The target was a bacterial HTH merR-type domain-containing protein, with this sequence: MARITEGTLAIGEISRLVGLSQRTIRYYEEIGLLHSVRRIENGKRVYTDHDVRRLKFINRLKVLGLSLAEMVELEKIYRKQRNNREILPKLLEILDERAAQIDERVSQLVALKKEIREYQQRLRNKVLDGANQEEPGTTGEEMHT

The starting design was a 63-residue minibinder: SAEEAKKQLAKDFIQVLYLLYLLQGEEFDGEQAEEQQAFVEEVANLLGRFYFGKDVNLEDFAQ

Backbone model:
Amino acid sequence: MARITEGTLAIGEISRLVGLSQRTIRYYEEIGLLHSVRRIENGKRVYTDHDVRRLKFINRLKVLGLSLAEMVELEKIYRKQRNNREILPKLLEILDERAAQIDERVSQLVALKKEIREYQQRLRNKVLDGANQEEPGTTGEEMHT
Amino acid sequence: SAEEAKKQLAKDFIQVLYLLYLLQGEEFDGEQAEEQQAFVEEVANLLGRFYFGKDVNLEDFAQ
Repeated sequence: MARITEGTLAIGEISRLVGLSQRTIRYYEEIGLLHSVRRIENGKRVYTDHDVRRLKFINRLKVLGLSLAEMVELEKIYRKQRNNREILPKLLEILDERAAQIDERVSQLVALKKEIREYQQRLRNKVLDGANQEEPGTTGEEMHT
Repeated sequence: SAEEAKKQLAKDFIQVLYLLYLLQGEEFDGEQAEEQQAFVEEVANLLGRFYFGKDVNLEDFAQ
């Protein structure tokens, strides 16, 4: 028969280990993202170190930007085919897309910074045009120290 | 900077690969696990060379 209590964790323990609420962990079970073995002896959910690693894996997929729907689909493929040759190319495509998004966001910020600098320069030029009406000894170097 | 953000993204991805590596050692029989783990390691090394200029040691990404 199956191993019963060796290496098991209560839901509160695994919740703390992976930084997810107990509600979130139960939700992941309901949608098929986590396939834990439920112990029935006392009617309480128990988890293993394997479950901890799966939840950490899920957490890292979220950092990469996968939606819950995308993660459920990857889990189905992984379970059914037991083969990385289909999962890793999909994950690499996501990595490439996120890298391209970083480049785009930086380009937008660079363009904004350039616009602000050009506005500031036009403002300084208007001040200098006004200062050209000033007489000698009025250079803007008033601050000593 | 964009470069630092991309390197962090690559580190996050390699952490995913590390966890996948561990899960495969638990979920597959030894010969199949070794084949899957070798593929994960090769992908991680390709990313390491691309983003960091060197192969990676997946165990360095244990978090």

The site ran across several target helices and a loop. Its middle was hydrophobic, lined by target Phe57, Leu61, Leu64, Leu88, Leu91, Leu92 and Leu95. At one end lay the target's more polar His50, Arg53, Arg54 and Tyr78, along with the loop from Arg82 to Asn84; at the other lay Ile102 and Asp103. The binder laid its first helix along this surface, while its second helix met the loop and nearby leucines.

All structures and binding outcomes here were computed, and none was tested by experiment. Each step mutated the parent, meaning the best design so far, and was judged against it.

What Leu20→Met and Glu35→Ala did in the first step was reduce predicted binding. In the parent, Leu20 rested against target Phe57, Tyr78 and Leu88, and Glu35 formed a salt bridge with target Arg85. The variant could not be placed reliably, so its contacts were unknown. Alanine cannot keep a salt bridge, and flexible methionine may have fitted less snugly, but the effects could not be separated. Both mutations were dropped.

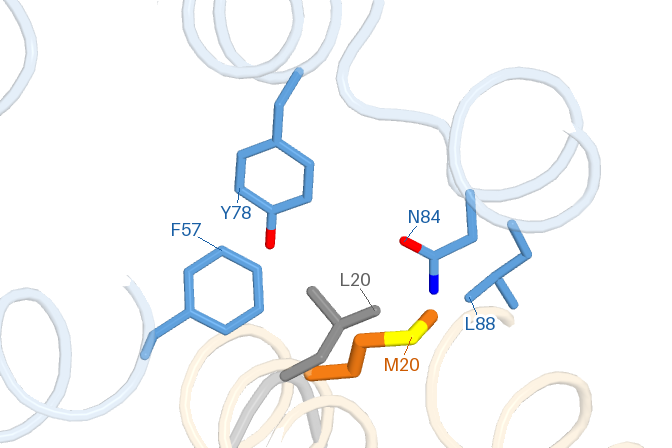
Leu20→Met laid onto the parent's pose, with the old side chain gray, the new one orange, and target Phe57, Tyr78, Asn84 and Leu88 blue. Dashes in these pictures mark polar contacts in a single prediction; the text follows the consensus of the predictions, so the two can differ.

As for Val16→Met with Phe28→Glu, the binder ended up binding worse in the model. Val16 had nestled among target Phe57, Arg60, Leu61 and Leu64, while Phe28, in the binder's loop, had leaned on target Tyr78 and Arg82. No dependable structure emerged. Crowding by the longer methionine was one possible cause, and loss of the aromatic ring another. The parent stayed.

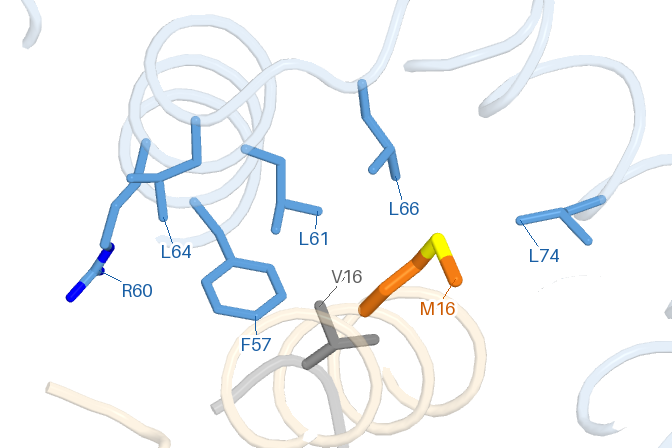
Val16→Met among target Phe57, Arg60, Leu61 and Leu64.

Leu19→Tyr with Phe28→His was worth a look, because it improved predicted binding. Tyr19 kept leucine's contacts with target Lys56 and Phe57 and also reached Arg60. His28 gave up target Tyr78 but stayed against Arg82 and hydrogen-bonded to its backbone. Both rings offer a flat face and a polar edge, which may suit the long, charged side chains at this rim. The pair shared the credit and became part of the new parent.

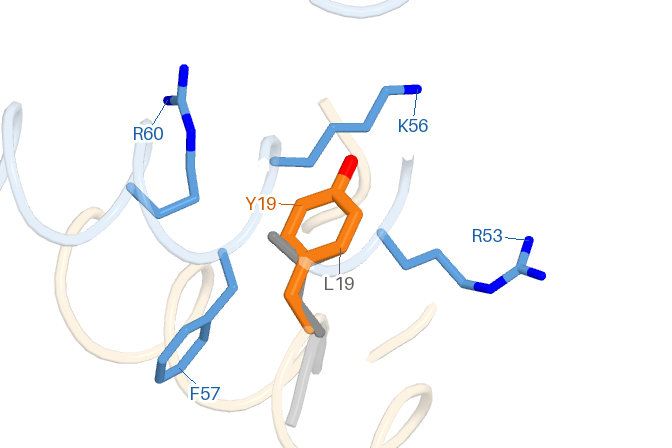
Leu19→Tyr beside target Arg53, Lys56, Phe57 and Arg60.

What Leu9→Phe and Leu23→Tyr did was cut predicted binding sharply. Leu9 had fitted among target Leu95, Arg98, Ala99 and Ile102, and Leu23 against target Arg53, Arg54 and Phe57. A bulky ring may have been hard to accommodate in one spot or both, though there was no trustworthy model of the complex to show it. Neither mutation was kept.

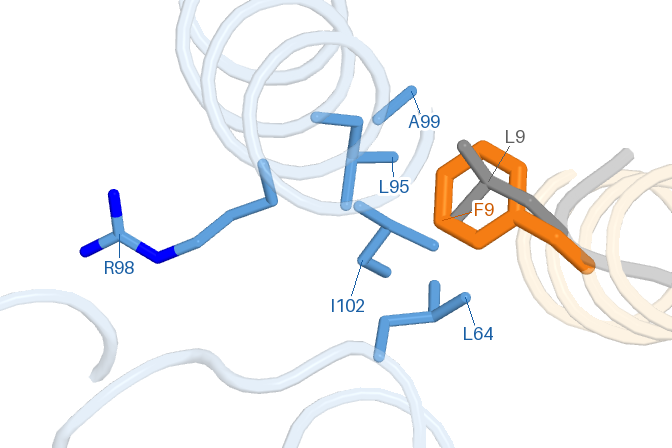
Leu9→Phe near target Leu95, Arg98, Ala99 and Ile102.

With Leu9→Lys and Leu23→Phe, the binder ended up with far worse predicted binding. The same leucine contacts were at stake, and again the binder's position was uncertain. Lysine would bring a charge into the largely nonpolar patch around target Leu95 and Ile102, which is usually costly, but this step alone could not assign the blame. The parent was retained.

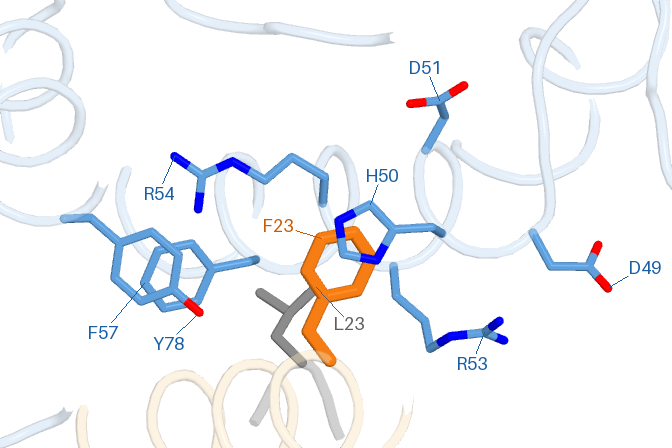
Leu23→Phe laid onto the parent's pose, near target His50, Arg53, Arg54, Phe57 and Tyr78.

Phe39→Glu deserved attention, because it greatly improved predicted binding. Phenylalanine on the binder's second helix had pressed against target Asn84 and Leu88, whereas glutamate hydrogen-bonded to Asn84. Elsewhere, binder Gln24 regained a hydrogen bond to that same asparagine, Val16 reached target Leu91, and Gln63 met target Arg60. The asparagine's amide probably favored a polar partner over a hydrophobic ring. Since this mutation came alone, the gain was its own, and it was carried forward.

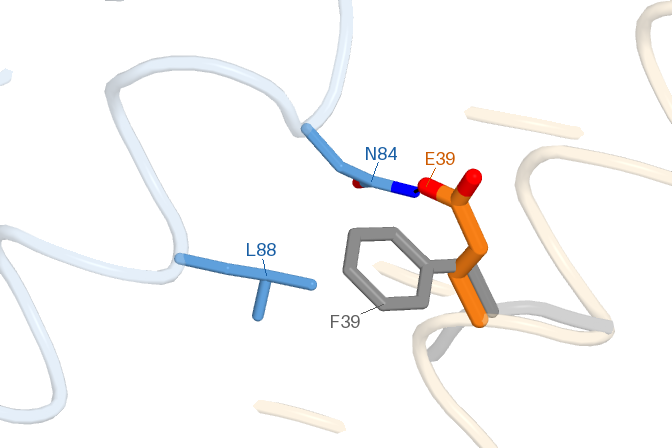
Phe39→Glu beside target Asn84 and Leu88.

What Leu23→Phe and Glu27→Asn did, basically, was leave predicted binding as it was. Phe23 kept target Arg53 and Phe57 and exchanged His50 for Arg54 and Tyr78. Asn27 preserved glutamate's hydrogen bond to target Tyr78 but lost the one to His50 and the salt bridge to Arg82. The parent stayed. Still, phenylalanine was tolerated here, which suggested that Leu9→Lys had been the main trouble in the earlier pairing.

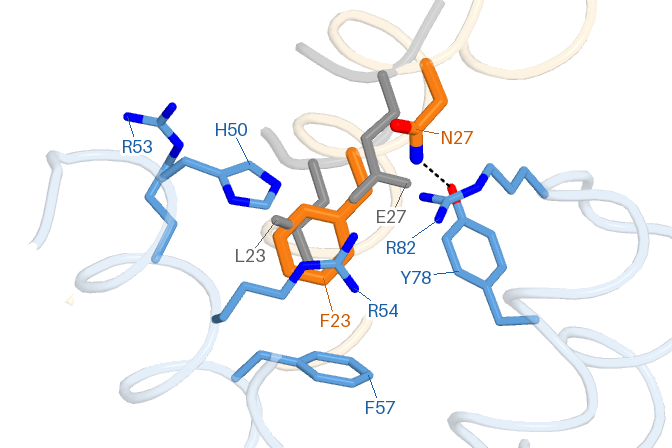
Leu23→Phe and Glu27→Asn with target His50, Arg53, Arg54, Phe57, Tyr78 and Arg82.

As for Leu22→Glu with Gln24→Val, the binder was predicted to bind far worse. Leu22 had lain along target Arg53, but glutamate only grazed it despite their opposite charges. Val24 touched target Tyr78 and could not supply glutamine's hydrogen bond to Asn84, and binder Glu39 lost its bond to that residue too. Stripping the asparagine of these partners plausibly contributed, as did looser packing on target Arg53. The pair was discarded.

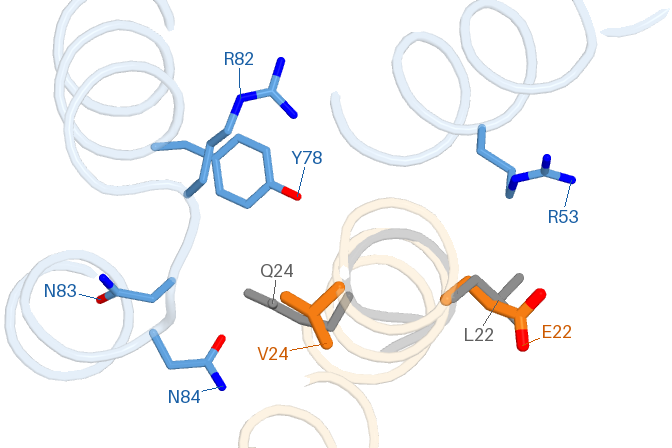
Gln24→Val and Leu22→Glu near target Arg53, Tyr78 and Asn84.

Glu27→Val was worth a look, because it hardly moved predicted binding. Glutamate had hydrogen-bonded to target His50 and Tyr78 and paired with Arg82, while valine simply rested on Arg82. Polar contacts at an edge compete with water, so these may have been worth little, or new packing by binder Gln24 and His28 may have compensated. The parent kept Glu27.

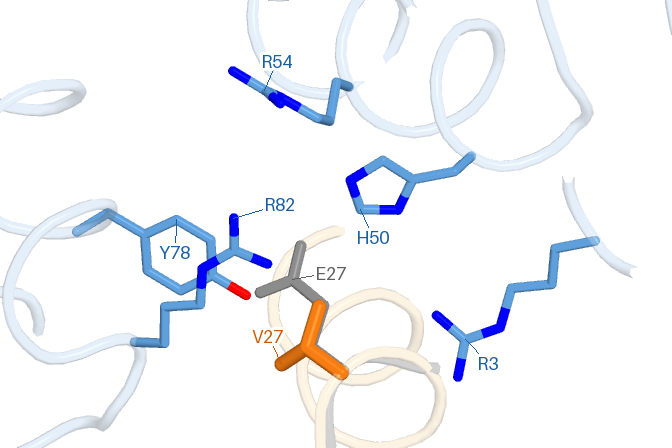
Glu27→Val near target His50, Arg54, Tyr78 and Arg82.

What Leu9→Trp and Gln36→Asn did was weaken modelled binding. Tryptophan still touched target Leu95 and Arg98, but it met Leu64 and Ile94 in place of Ala99 and Ile102. The shorter Asn36 kept a backbone hydrogen bond to target Asn84 while losing glutamine's side-chain bonds there and its packing on Asn83. Either the shifted hydrophobic contact or the reduced hold on the loop could have explained the decline, and neither mutation was adopted.

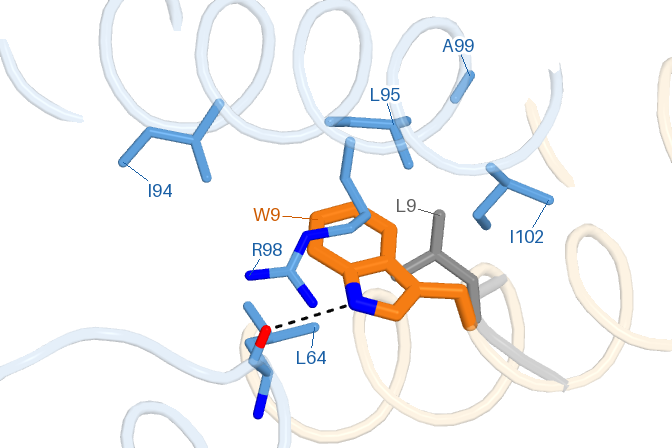
Leu9→Trp among target Leu64, Ile94, Leu95, Arg98, Ala99 and Ile102.

With Leu47→Tyr and Gln63→Tyr, the binder ended up binding much worse in the prediction. Tyr47 added target Leu92 to the existing Leu95 contact, and Tyr63 stayed on target Arg60 while gaining a backbone hydrogen bond to Lys56. These local gains did not explain the result. Farther away, binder Leu23 lost target Arg53 and binder Glu27 lost target His50, so the larger rings may have shifted how the binder sat. The parent was unchanged.

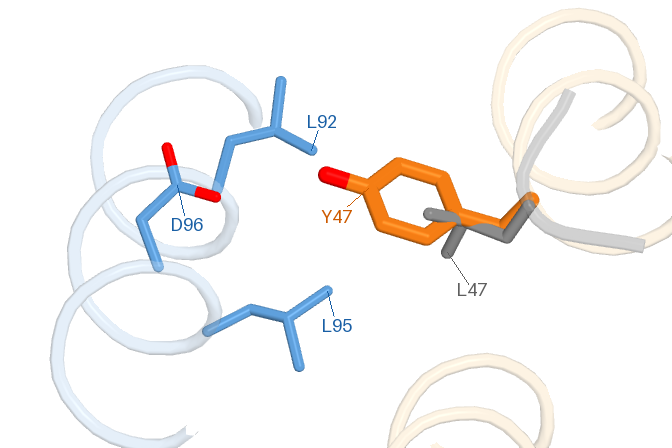
Leu47→Tyr beside target Leu92, Leu95 and Asp96.

Gln24→His merited a look, because it left predicted binding about level. Histidine maintained the hydrogen bond to target Asn84 and added packing against Asn83 and Asn84. It was not carried forward, but set beside the valine variant, it suggested that hydrogen bonding mattered more at this position than the exact side chain.

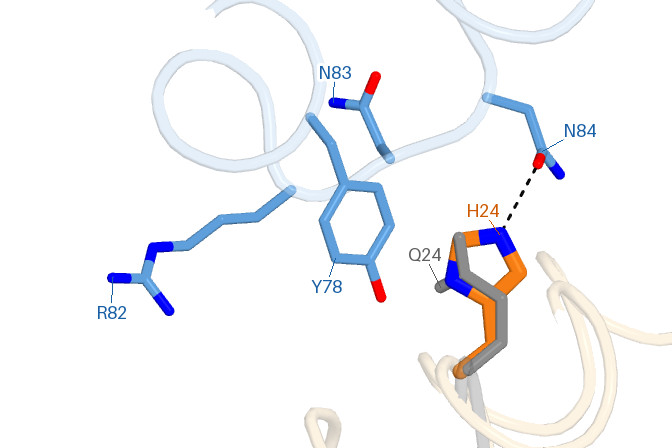
Gln24→His near target Tyr78, Arg82, Asn83 and Asn84.

What Leu17→Met and Tyr19→Leu did was lower predicted binding. Met17 settled against target Leu88, which leucine had only brushed, and Leu19 touched target Lys56, Phe57 and Arg60 just as tyrosine had. However, binder Leu20 lost target Tyr78 and Leu88, and binder Val16 lost target Leu91. Methionine may have disturbed its neighbors, or leucine may have covered the rim less fully than the ring. Both were set aside.

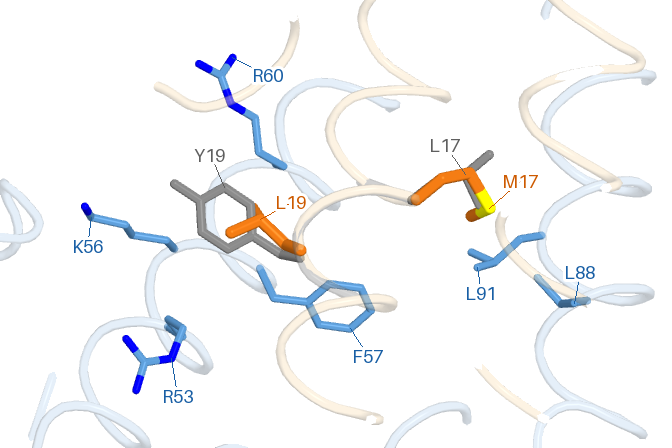
Tyr19→Leu and Leu17→Met with target Lys56, Phe57, Arg60, Leu88 and Leu91.

As for Leu9→Val with Leu17→Phe, computed binding ended up far weaker. The short valine scarcely reached target Leu95, Arg98 and Ile102, where leucine had been well seated. Phe17 gained packing on target Leu88 and Leu91, while binder Phe13 traded target Leu92 for Ile94. An underfilled patch at position 9 was a reasonable explanation, though crowding from position 17 was possible too. The parent kept both leucines.

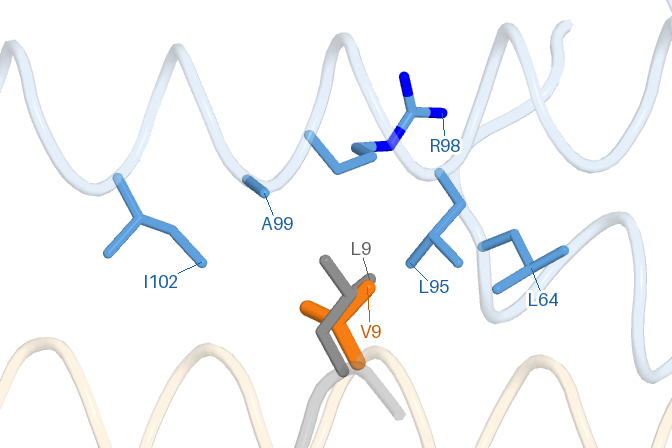
Leu9→Val near target Leu95, Arg98, Ala99 and Ile102.

Glu26→Tyr with Glu27→Asp was instructive, because it made little difference to predicted binding. Tyr26 stayed against target His50 and Arg53 without the salt bridge to Arg53. Asp27 held the hydrogen bonds to target His50 and Tyr78 but gave up the salt bridge to Arg82. These charge pairs therefore seemed replaceable, and the parent stood.

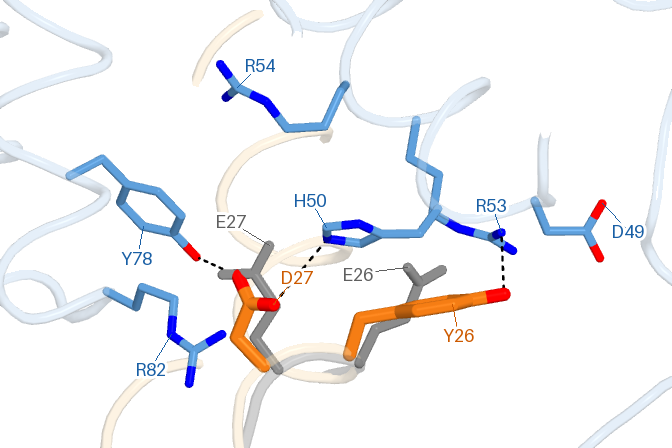
Glu27→Asp and Glu26→Tyr with target His50, Arg53, Tyr78 and Arg82.

What Leu47→Val and Phe50→Lys did was boost predicted binding. Valine preserved leucine's contact with target Leu95. Binder Phe50 had made no consistent contact with the target, whereas lysine formed a salt bridge with target Asp96. Binder Lys6 also gained packing on target Ala99 and Asp103, although binder Gln36 lost its side-chain hydrogen bonds to target Asn84. The new charge pair was an appealing explanation, but neither mutation was tried alone. Both entered the parent.

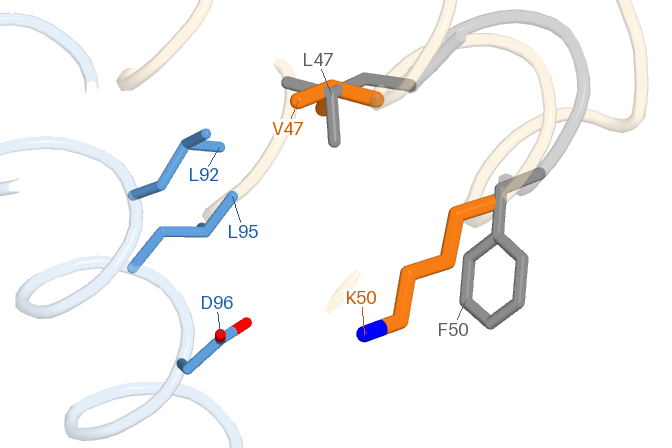
Leu47→Val and Phe50→Lys beside target Leu92, Leu95 and Asp96.

With His28→Glu and Gln32→Glu, the binder ended up binding about as well as before in the model. Glu28 replaced histidine's packing on target Arg82 with a salt bridge, while Glu32 lost glutamine's hydrogen bond to that arginine's backbone and found no lasting partner. The gain and loss may have cancelled. Neither mutation was kept.

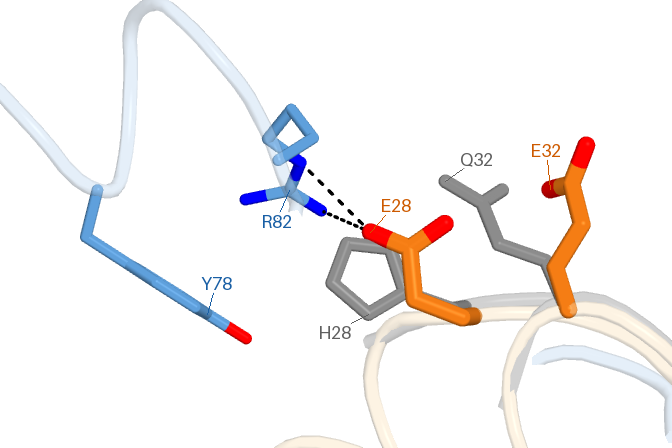
His28→Glu and Gln32→Glu near target Tyr78 and Arg82.

Phe13→Met with Val43→Met was worth examining, because predicted binding barely changed. Met13 retained phenylalanine's contacts with target Leu64, Leu91 and Leu95 but lost Leu92. Met43 kept valine's contact with target Leu92 and extended to Leu88 and Leu91. This leucine-rich surface apparently accepted another arrangement of nonpolar side chains. The parent remained in place.

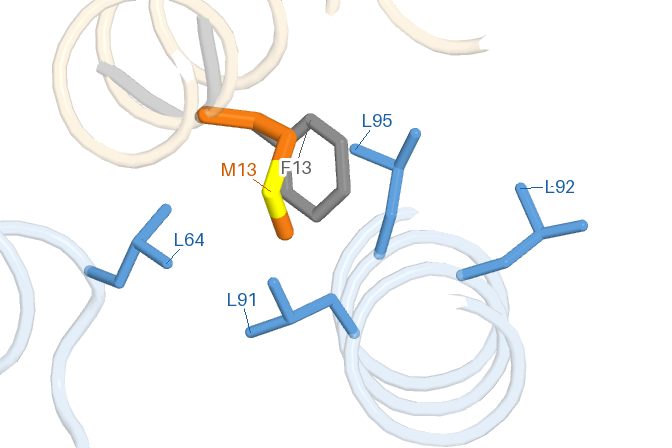
Phe13→Met among target Leu64, Leu91, Leu92 and Leu95.

What Val43→Met did on its own was leave predicted binding much as it was. The longer side chain added target Leu88 to the Leu92 contact without evident benefit, and it was not adopted. Comparison with the previous step implied that Phe13→Met had also been roughly neutral, at least alongside Met43.

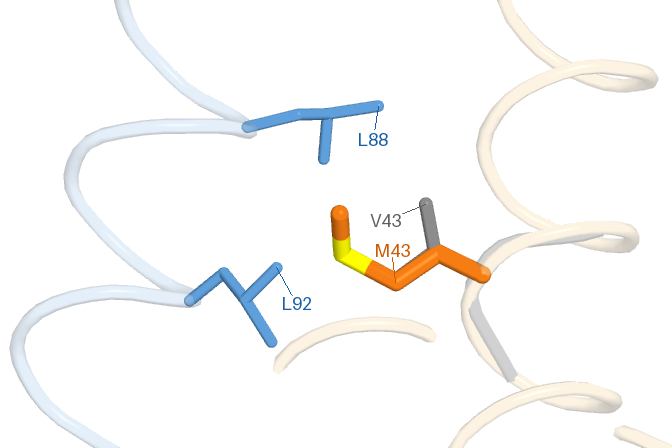
Val43→Met beside target Leu88 and Leu92.

The best design overall carried Leu19→Tyr, Phe28→His, Phe39→Glu, Leu47→Val and Phe50→Lys, and it was predicted to bind far better than the start. Its sequence was: SAEEAKKQLAKDFIQVLYYLYLLQGEEHDGEQAEEQQAEVEEVANLVGRKYFGKDVNLEDFAQ

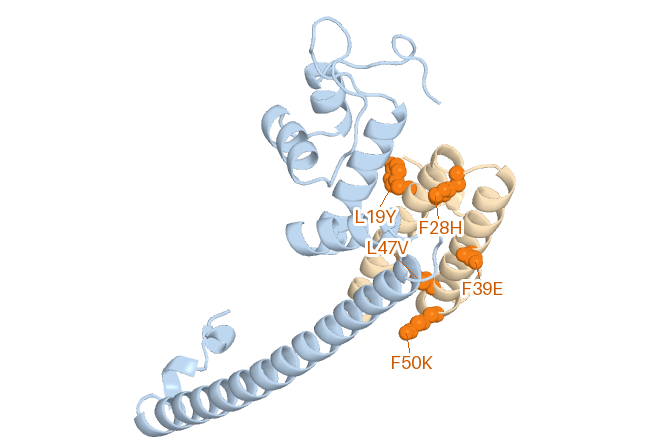
The final complex, with the target pale blue, the binder pale orange, and side chains that differ from the start as orange spheres.

Taken together, the predictions favored a binder with a well-fitted hydrophobic face on its first helix, built from positions 9, 13, 16, 20 and 23. Leucine looked safest at position 9, facing target Leu95 and Ile102: every variant with a smaller, aromatic or charged residue there fared worse, although each carried another mutation. Val16 and Leu20 were also best left alone on more limited evidence, while Met13 and Phe23 were tolerated in particular pairings.

Around that face, the predictions favored polar side chains matched to nearby target groups. The clearest case was binder Glu39 against target Asn84, supported by glutamine or histidine at binder position 24. Tyr19 along target Lys56 and Arg60 was favored together with His28 at target Arg82, as was Val47 on target Leu95 together with Lys50 opposite target Asp96. Binder positions 26 and 27 accepted varied chemistry. The choices to avoid were phenylalanine at 39 and, judging from paired mutations, valine at 24 with glutamate at 22, replacing Leu17 with methionine or phenylalanine, and tyrosines at 47 and 63. Added local contacts were no guarantee of better predicted binding, especially when contacts elsewhere gave way.